# Substitutions in a minibinder against the NrdR ATP-cone domain

The starting design is an 89-residue minibinder that lays its third and fourth helices against a mostly helical patch on its target, the ATP-cone domain of the transcriptional repressor NrdR from Streptomyces coelicolor. Every structure and outcome here is predicted, and none rests on measurement.

Target sequence: LMVVKRSGVTEPFSRTKVINGVRKACQGRPVTEDALAQLGQRVEEAVRATGSAELTTHDVGLAILGPLQELDLVAYLRFASVYRAFDSLED

Starting binder: SEEEQRRLKKAFVKRLEHGIDILDRKLSAGDRDVAGVIEKVKKALASYARKVEDKGMAAFLKEAIRLFGKMSAEDILDFLKDFVEYLKQ

Here is the predicted structure of the unmutated complex.
């Protein structure tokens, strides 16, 4: 499974990169490392279930939003503010 | 225009900083009478959402206003502080 970055560069999907990005959004929040690991697993399972060989960073971001909203609303809003501002034309 | 959008963003940031300052001072003092300042913040978000050309930002702001109803005042403050820093980048 490959992820196409905005630069056009591709790289393998990384659960670790997902967890690290979410951890940053969770700074100061009551979120355990176990919760982050479970979120990372949920996101990886969701993206692999599509059967696609390639995803954009946008697609990965979309897969994070739902699980993150369930986890912590502050972290969700922090993450979504960056994501939605960059992806204003998704509709 | 880009210049107009920058001016709108700058004015919006100033309104948020004012609301953050009031909310932070009230909560630090144990003053739980914060509904008024939260309403002012929500109005600032709504006003910017109507004027910003970035449709993703407009949609985000509307969602944030809705979710504030599910959040504590402390969590709203926490989010607003980070959001202002994001906007100033």
């Amino acid at each position: 499974l490959m992820v196409v970055k905005r630069s056009g560069v591709t790289e393998p999907f990384s659960r670790t990169k997902v967890i690290n990005g979410v951890r940053k959004a969770c700074q100061g929040r009551p979120v355990t490392e176990d919760a982050l690991a479970q979120l990372g697993q949920r996101v990886e399972e969701a993206v692999r279930a599509t059967g696609s060989a390639e995803l954009t960073t946008h697609d990965v971001g979309l897969a994070i939003l739902g699980p993150l909203q369930e986890l912590d609303l502050v972290a969700y809003l922090r993450f979504a503010s960056v994501y939605r501002a960059f992806d204003s034309l998704e509709d | 225009s880009e210049e107009e959008q920058r001016r709108l963003k700058k004015a919006f940031v100033k309104r948020l900083e004012h609301g953050i300052d009031i909310l932070d001072r009230k909560l630090s003092a144990g003053d739980r009478d914060v509904a008024g300042v939260i309403e002012k913040v929500k109005k600032a978000l709504a006003s910017y959402a109507r004027k910003v050309e970035d449709k993703g930002m407009a949609a985000f702001l509307k969602e944030a206003i809705r979710l504030f109803g599910k959040m504590s005042a402390e969590d709203i403050l926490d989010f607003l502080k980070d959001f202002v820093e994001y906007l100033k980048q």

The binder's Phe60, Leu67, Met71 and Phe79 gather around target Leu77, while its Phe83 and Tyr86 rest on target Ser81. Salt bridges flank this hydrophobic centre: binder Asp75 and Asp78 pair with target Arg29, binder Asp78 and Asp82 with target Arg78, and binder Glu63 with target Arg84.

Each mutant carries one substitution in the best binder so far, the incumbent, and is compared with it.

## D75W

Binding with D75W is predicted to worsen sharply. On binder helix 4, Asp75 pairs with target Arg29 and lies against target Val74. The mutant cannot be placed reliably, so its contacts are unknown, but lost charge and added bulk are plausible causes.

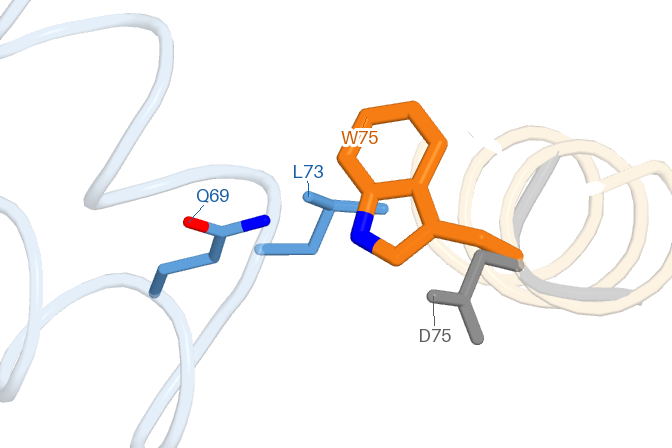
D75W near target Gln69 and Leu73, with the old binder overlaid on the new pose, the old side chain gray, the new one orange and target residues blue. Only one of the repeated predictions is pictured each time, with dashes for its possible hydrogen bonds; the text counts only contacts that most of the models share.

## E63F

E63F is expected to be very detrimental to binding. On binder helix 3, Glu63 hydrogen-bonds to target Tyr76 and pairs with target Arg84. Phenylalanine makes neither bond, resting instead on target Tyr76 and Leu77, and binder Phe60 loses touch with target Arg84. A large nonpolar ring may disturb the fit here.

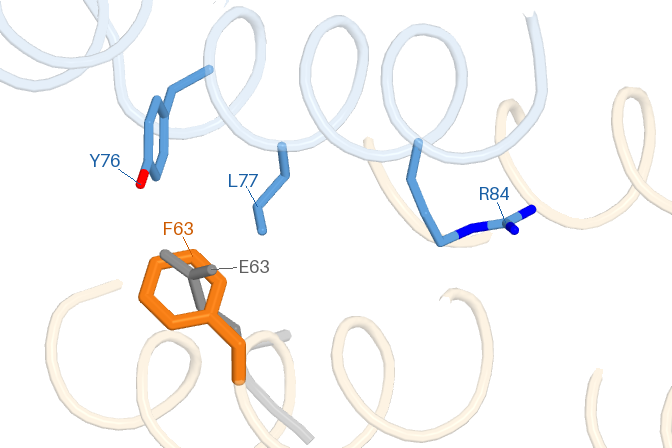
E63F with target Tyr76, Leu77 and Arg84.

## E63H

The E63H mutant is predicted to bind more tightly than the incumbent. Histidine gives up the salt bridge to target Arg84 but keeps both the packing and the hydrogen bond with target Tyr76. Its polar ring seems to suit the tyrosine, though no new contact explains the gain. E63H is carried forward.

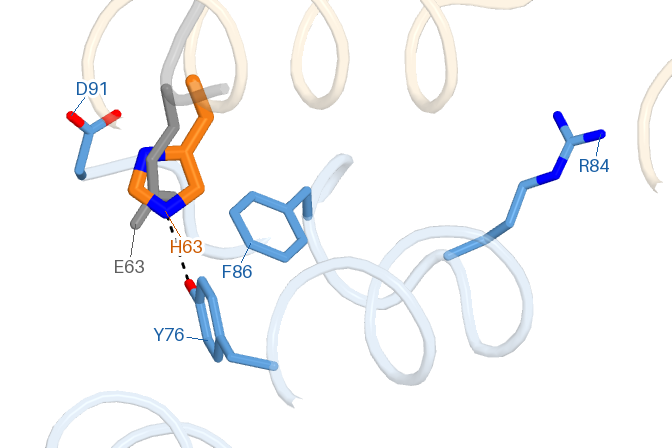
E63H with target Tyr76, Arg84, Phe86 and Asp91.

## D82S

For D82S, the predicted outcome is a gain of affinity. On binder helix 4, serine replaces aspartate's salt bridge to target Arg78 with a hydrogen bond and still lies against it. Binder Asp78 already pairs with that arginine, so a small neutral partner may serve better than a second acid. The incumbent becomes E63H/D82S.

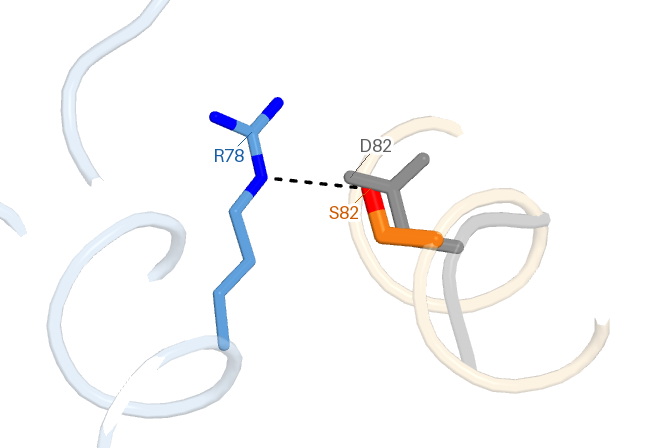
D82S with target Arg78.

## D54S

With D54S, computed binding comes out about equal to the incumbent's. Asp54, in a binder loop, only grazes target Ala85, whereas serine hydrogen-bonds to its backbone. Binder Met57 and Phe60 gain contacts too, while binder Leu67 leaves target Leu73. Extra contacts need not make a better design, and Asp54 stays.

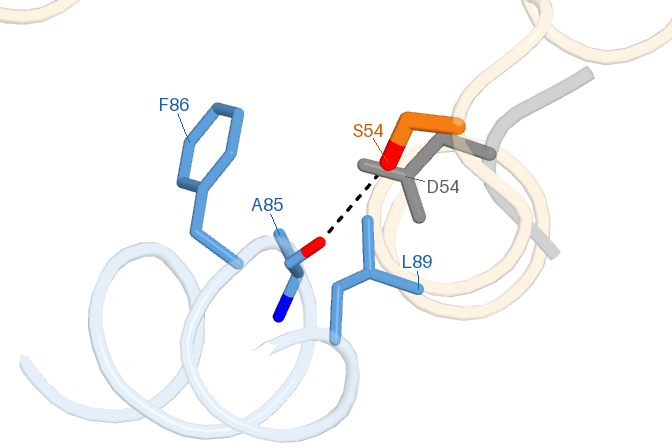
D54S with target Ala85, Phe86 and Leu89.

## Y86V

The computed verdict on Y86V is that it is inconsequential. Tyr86, on binder helix 4, now rests on target Val82 and Ala85, while the shorter valine just brushes target Ser81 and Arg84. New packing by binder Met57 and Ala59 may compensate, or the ring may contribute little.

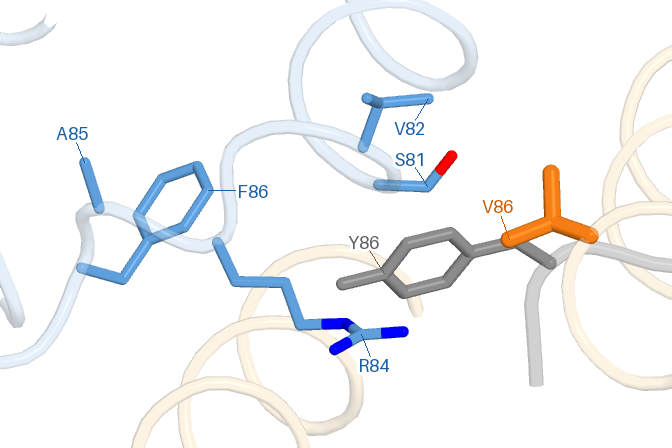
Y86V with target Ser81, Val82, Arg84, Ala85 and Phe86.

## G56E

Predicted binding holds with G56E. Gly56, on binder helix 3, hardly reaches target Arg84, whereas glutamate lies against it and forms a salt bridge. The cost of desolvating and ordering a flexible, charged side chain may cancel the attraction.

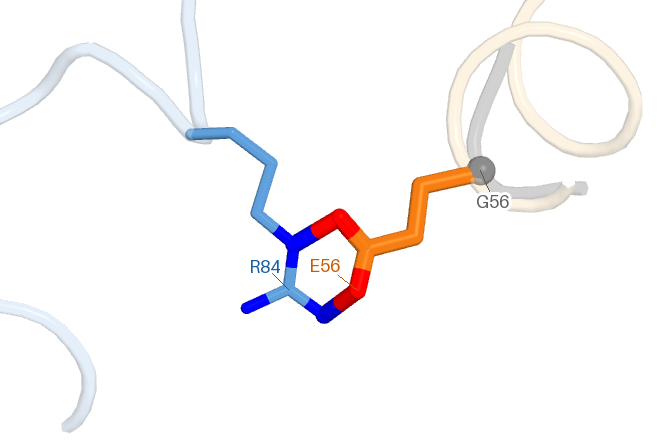
G56E with target Arg84.

## D78I

D78I is expected to be neutral for binding. On binder helix 4, Asp78 bridges target Arg29 and Arg78 and touches target Val74, and isoleucine only skims all three. New contacts from binder Ala59 and Phe60 to the target's C-terminal stretch may offset the loss. The incumbent remains E63H/D82S.

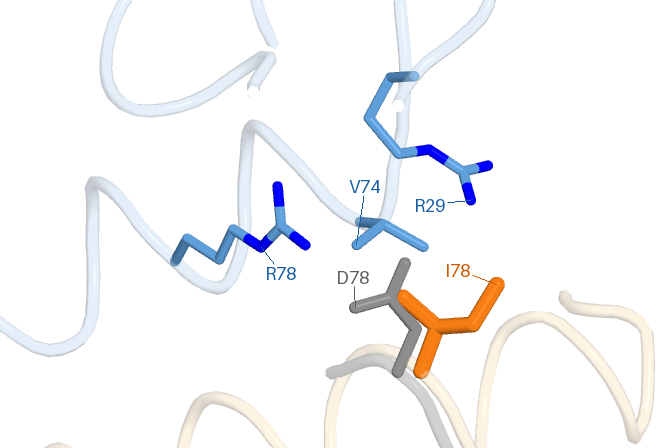
D78I with target Arg29, Val74 and Arg78.

## H63E

The H63E mutant is modelled as binding about as tightly as the incumbent. Glutamate keeps histidine's hydrogen bond and packing with target Tyr76, and binder Met57 meets target Arg84. Reversing E63H, now alongside D82S, thus fails to undo its gain. The contacts do not say why, but a substitution's value can depend on its background.

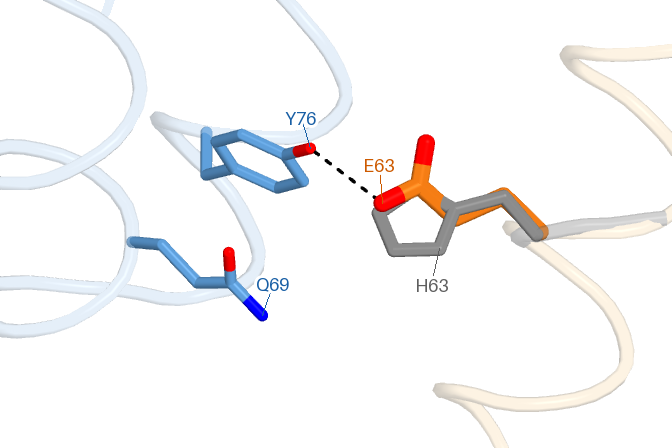
H63E with target Gln69 and Tyr76.

## H63N

For H63N, the prediction is no change in affinity. Asparagine retains the hydrogen bond to target Tyr76 without the ring's packing, and binder Met57 again meets target Arg84. The histidine ring appears dispensable, though it stays in the incumbent.

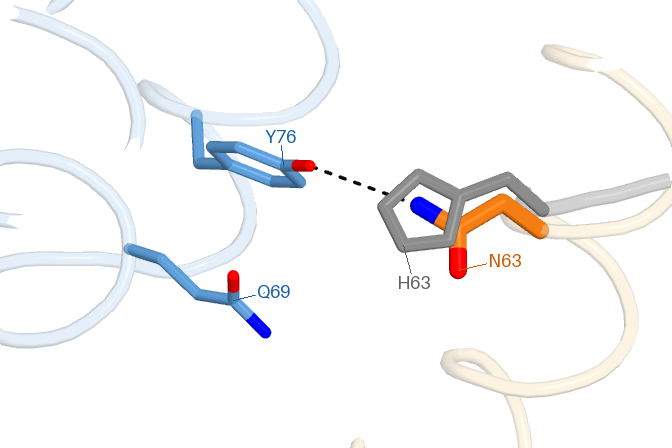
H63N with target Gln69 and Tyr76.

## Y86H

With Y86H, modelled binding comes out roughly level with the incumbent's. The smaller ring loses tyrosine's packing against target Val82 and Ala85, leaving only glancing contacts. Elsewhere, binder Lys62 gains a salt bridge to target Glu90. As with valine, loosening this position seems affordable.

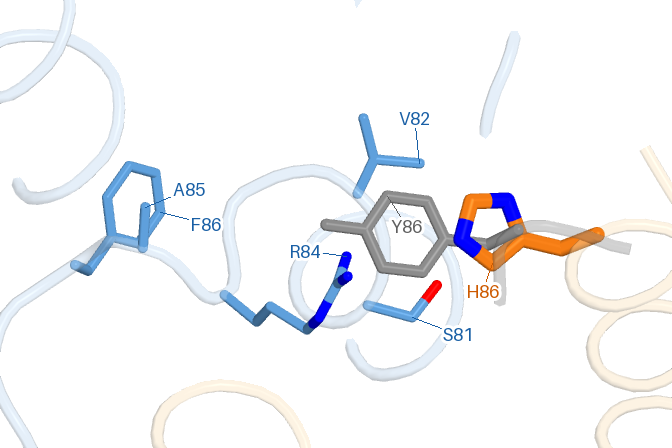
Y86H with target Ser81, Val82, Arg84, Ala85 and Phe86.

## S82Q

The computed verdict on S82Q is strongly detrimental. Glutamine still lies against target Arg78 but lacks serine's hydrogen bond. Binder Leu67 also leaves target Leu73, although neutral mutants share that loss. More probably, glutamine is too long to place its polar end usefully here.

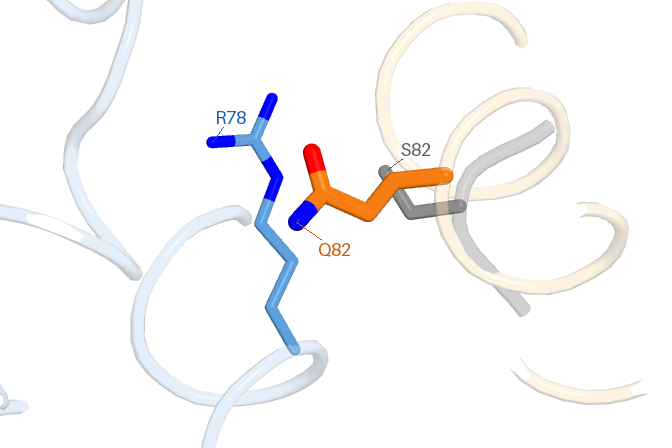
S82Q with target Arg78.

## G56S

Binding with G56S is predicted to improve slightly. Serine hydrogen-bonds to target Arg84, which glycine scarcely reaches. Binder Met57 settles against the same arginine, while binder Leu67 parts from target Leu73. A short neutral side chain may engage the arginine at less cost than glutamate does. The incumbent becomes G56S/E63H/D82S.

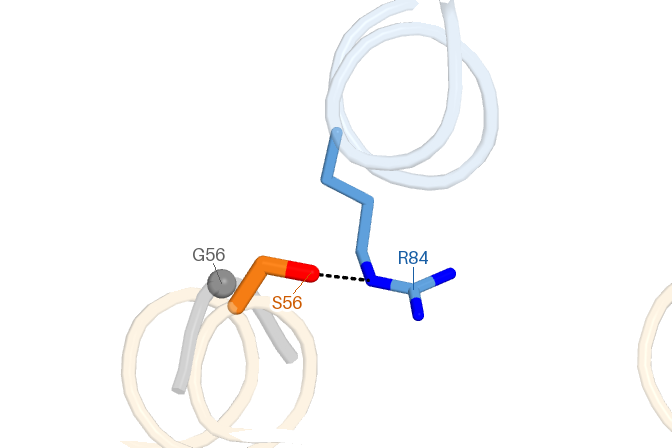
G56S with target Arg84.

## M57F

Relative to the incumbent, M57F is predicted to be neutral. Either side chain on binder helix 3 rests against target Arg84, so either nonpolar surface seems adequate. Binder Ser56 and Phe60 lose their contacts with that arginine at no evident net cost. Met57 stays.

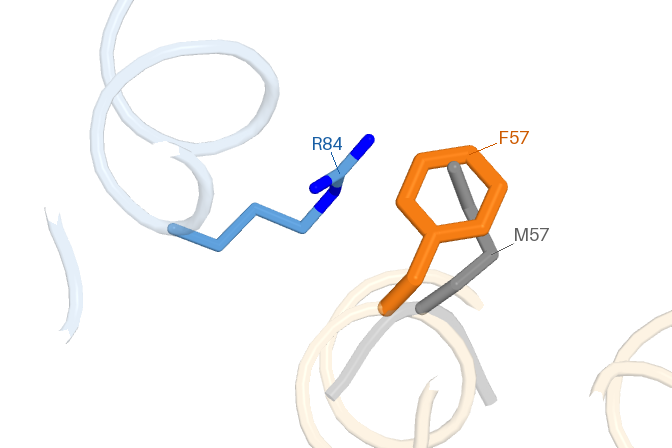
M57F with target Arg84.

## M71N

The M71N mutant is predicted to bind far less tightly than the incumbent. From the loop between binder helices 3 and 4, Met71 nestles against target Leu73 and Leu77. The shorter, polar asparagine hardly reaches them. Lost hydrophobic packing is the likely cause, and new contacts with target Phe86 and Arg78 do not make up for it.

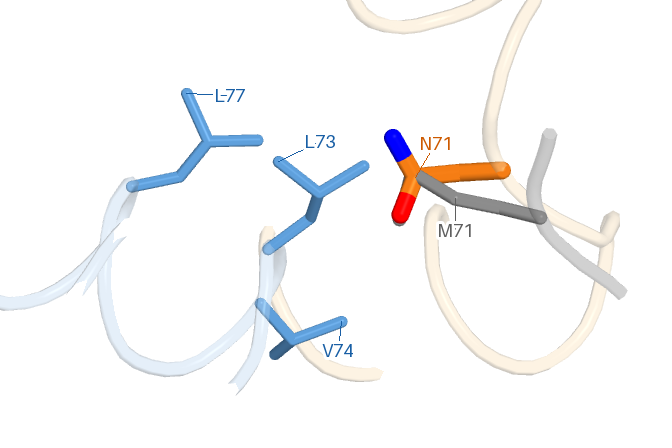
M71N with target Leu73, Val74 and Leu77.

## Y86W

For Y86W, the predicted outcome is unchanged affinity. Binder Tyr86 now touches target Val82 and hydrogen-bonds to target Arg84, and tryptophan simply lies against both. Binder Ser56 loses its hydrogen bond, while binder His63 and Arg66 reach target Leu89 and Glu90. A larger ring brings no apparent advantage.

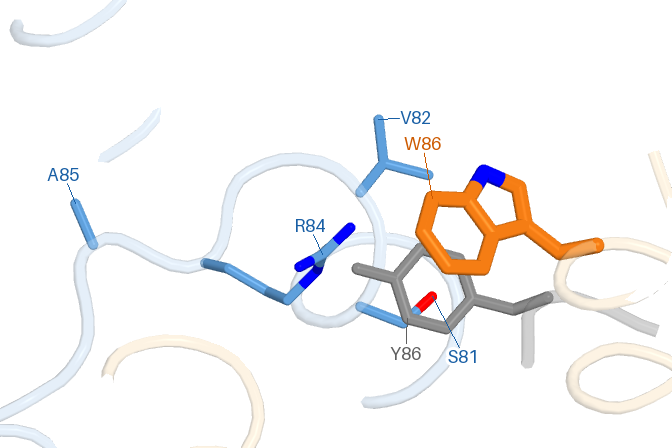
Y86W with target Ser81, Val82, Arg84 and Ala85.

## F60N

With F60N, computed binding comes out weaker than the incumbent's. On binder helix 3, Phe60 covers target Leu77, Ala80, Ser81 and Arg84. Asparagine offers only a hydrogen bond to the backbone of target Ala80, and binder Ser56 and Tyr86 lose theirs to target Arg84. The new bond apparently cannot replace broad aromatic packing.

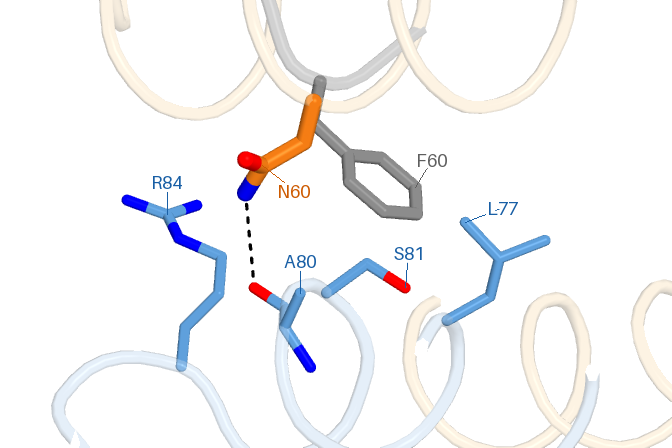
F60N with target Leu77, Ala80, Ser81 and Arg84.

## H63V

H63V is computed to be inconsequential. Valine trades histidine's contacts with target Tyr76 for packing against target Phe86 and Glu90, and binder Arg66 forms a salt bridge with that glutamate. These gains may balance the lost hydrogen bond, and the incumbent stands.

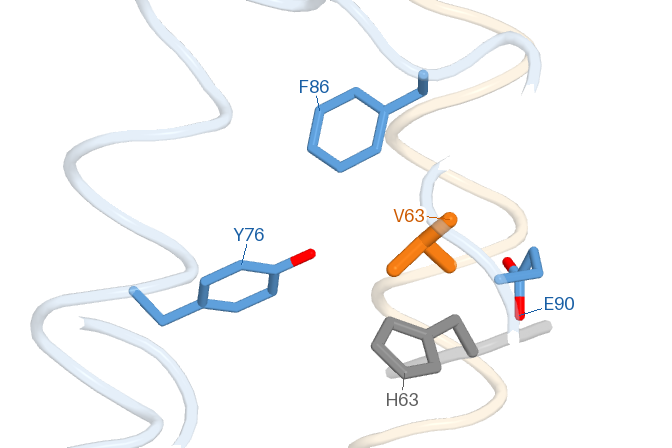
H63V with target Tyr76, Phe86 and Glu90.

## The final design, G56S/E63H/D82S

The best design overall is G56S/E63H/D82S, predicted to bind far better than the starting design, with a confidently modelled interface.

Final binder: SEEEQRRLKKAFVKRLEHGIDILDRKLSAGDRDVAGVIEKVKKALASYARKVEDKSMAAFLKHAIRLFGKMSAEDILDFLKSFVEYLKQ

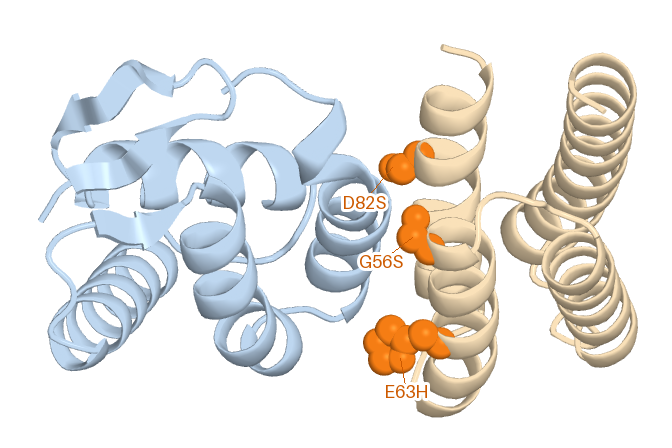
The whole final complex, with the target pale blue, the binder pale orange and the G56S/E63H/D82S side chains as orange spheres.

## What this target wants from a binder

The predictions favor large nonpolar side chains over target Leu77 and its neighbours. Binder Phe60 and especially Met71 appear to carry this patch, since asparagine is harmful at either. Binder Leu67, Phe79 and Phe83 pack alongside them but are untested.

At the target's arginines, the predictions favor keeping binder Asp75 opposite target Arg29, though its only challenger is a tryptophan of uncertain placement. They also favor small hydrogen-bonding residues: binder Ser82 at target Arg78 and, slightly, binder Ser56 at target Arg84. Salt bridges are not automatically valuable, as adding one at binder position 56 or removing those at 78 changes little.

Binder position 63 accepts histidine, glutamate, asparagine or valine in the later backgrounds, and positions 54, 57 and 86 tolerate the substitutions tried. The binder residues to avoid, on these predictions, are phenylalanine at 63, tryptophan at 75, glutamine at 82, and a short polar side chain such as asparagine at 60 or 71.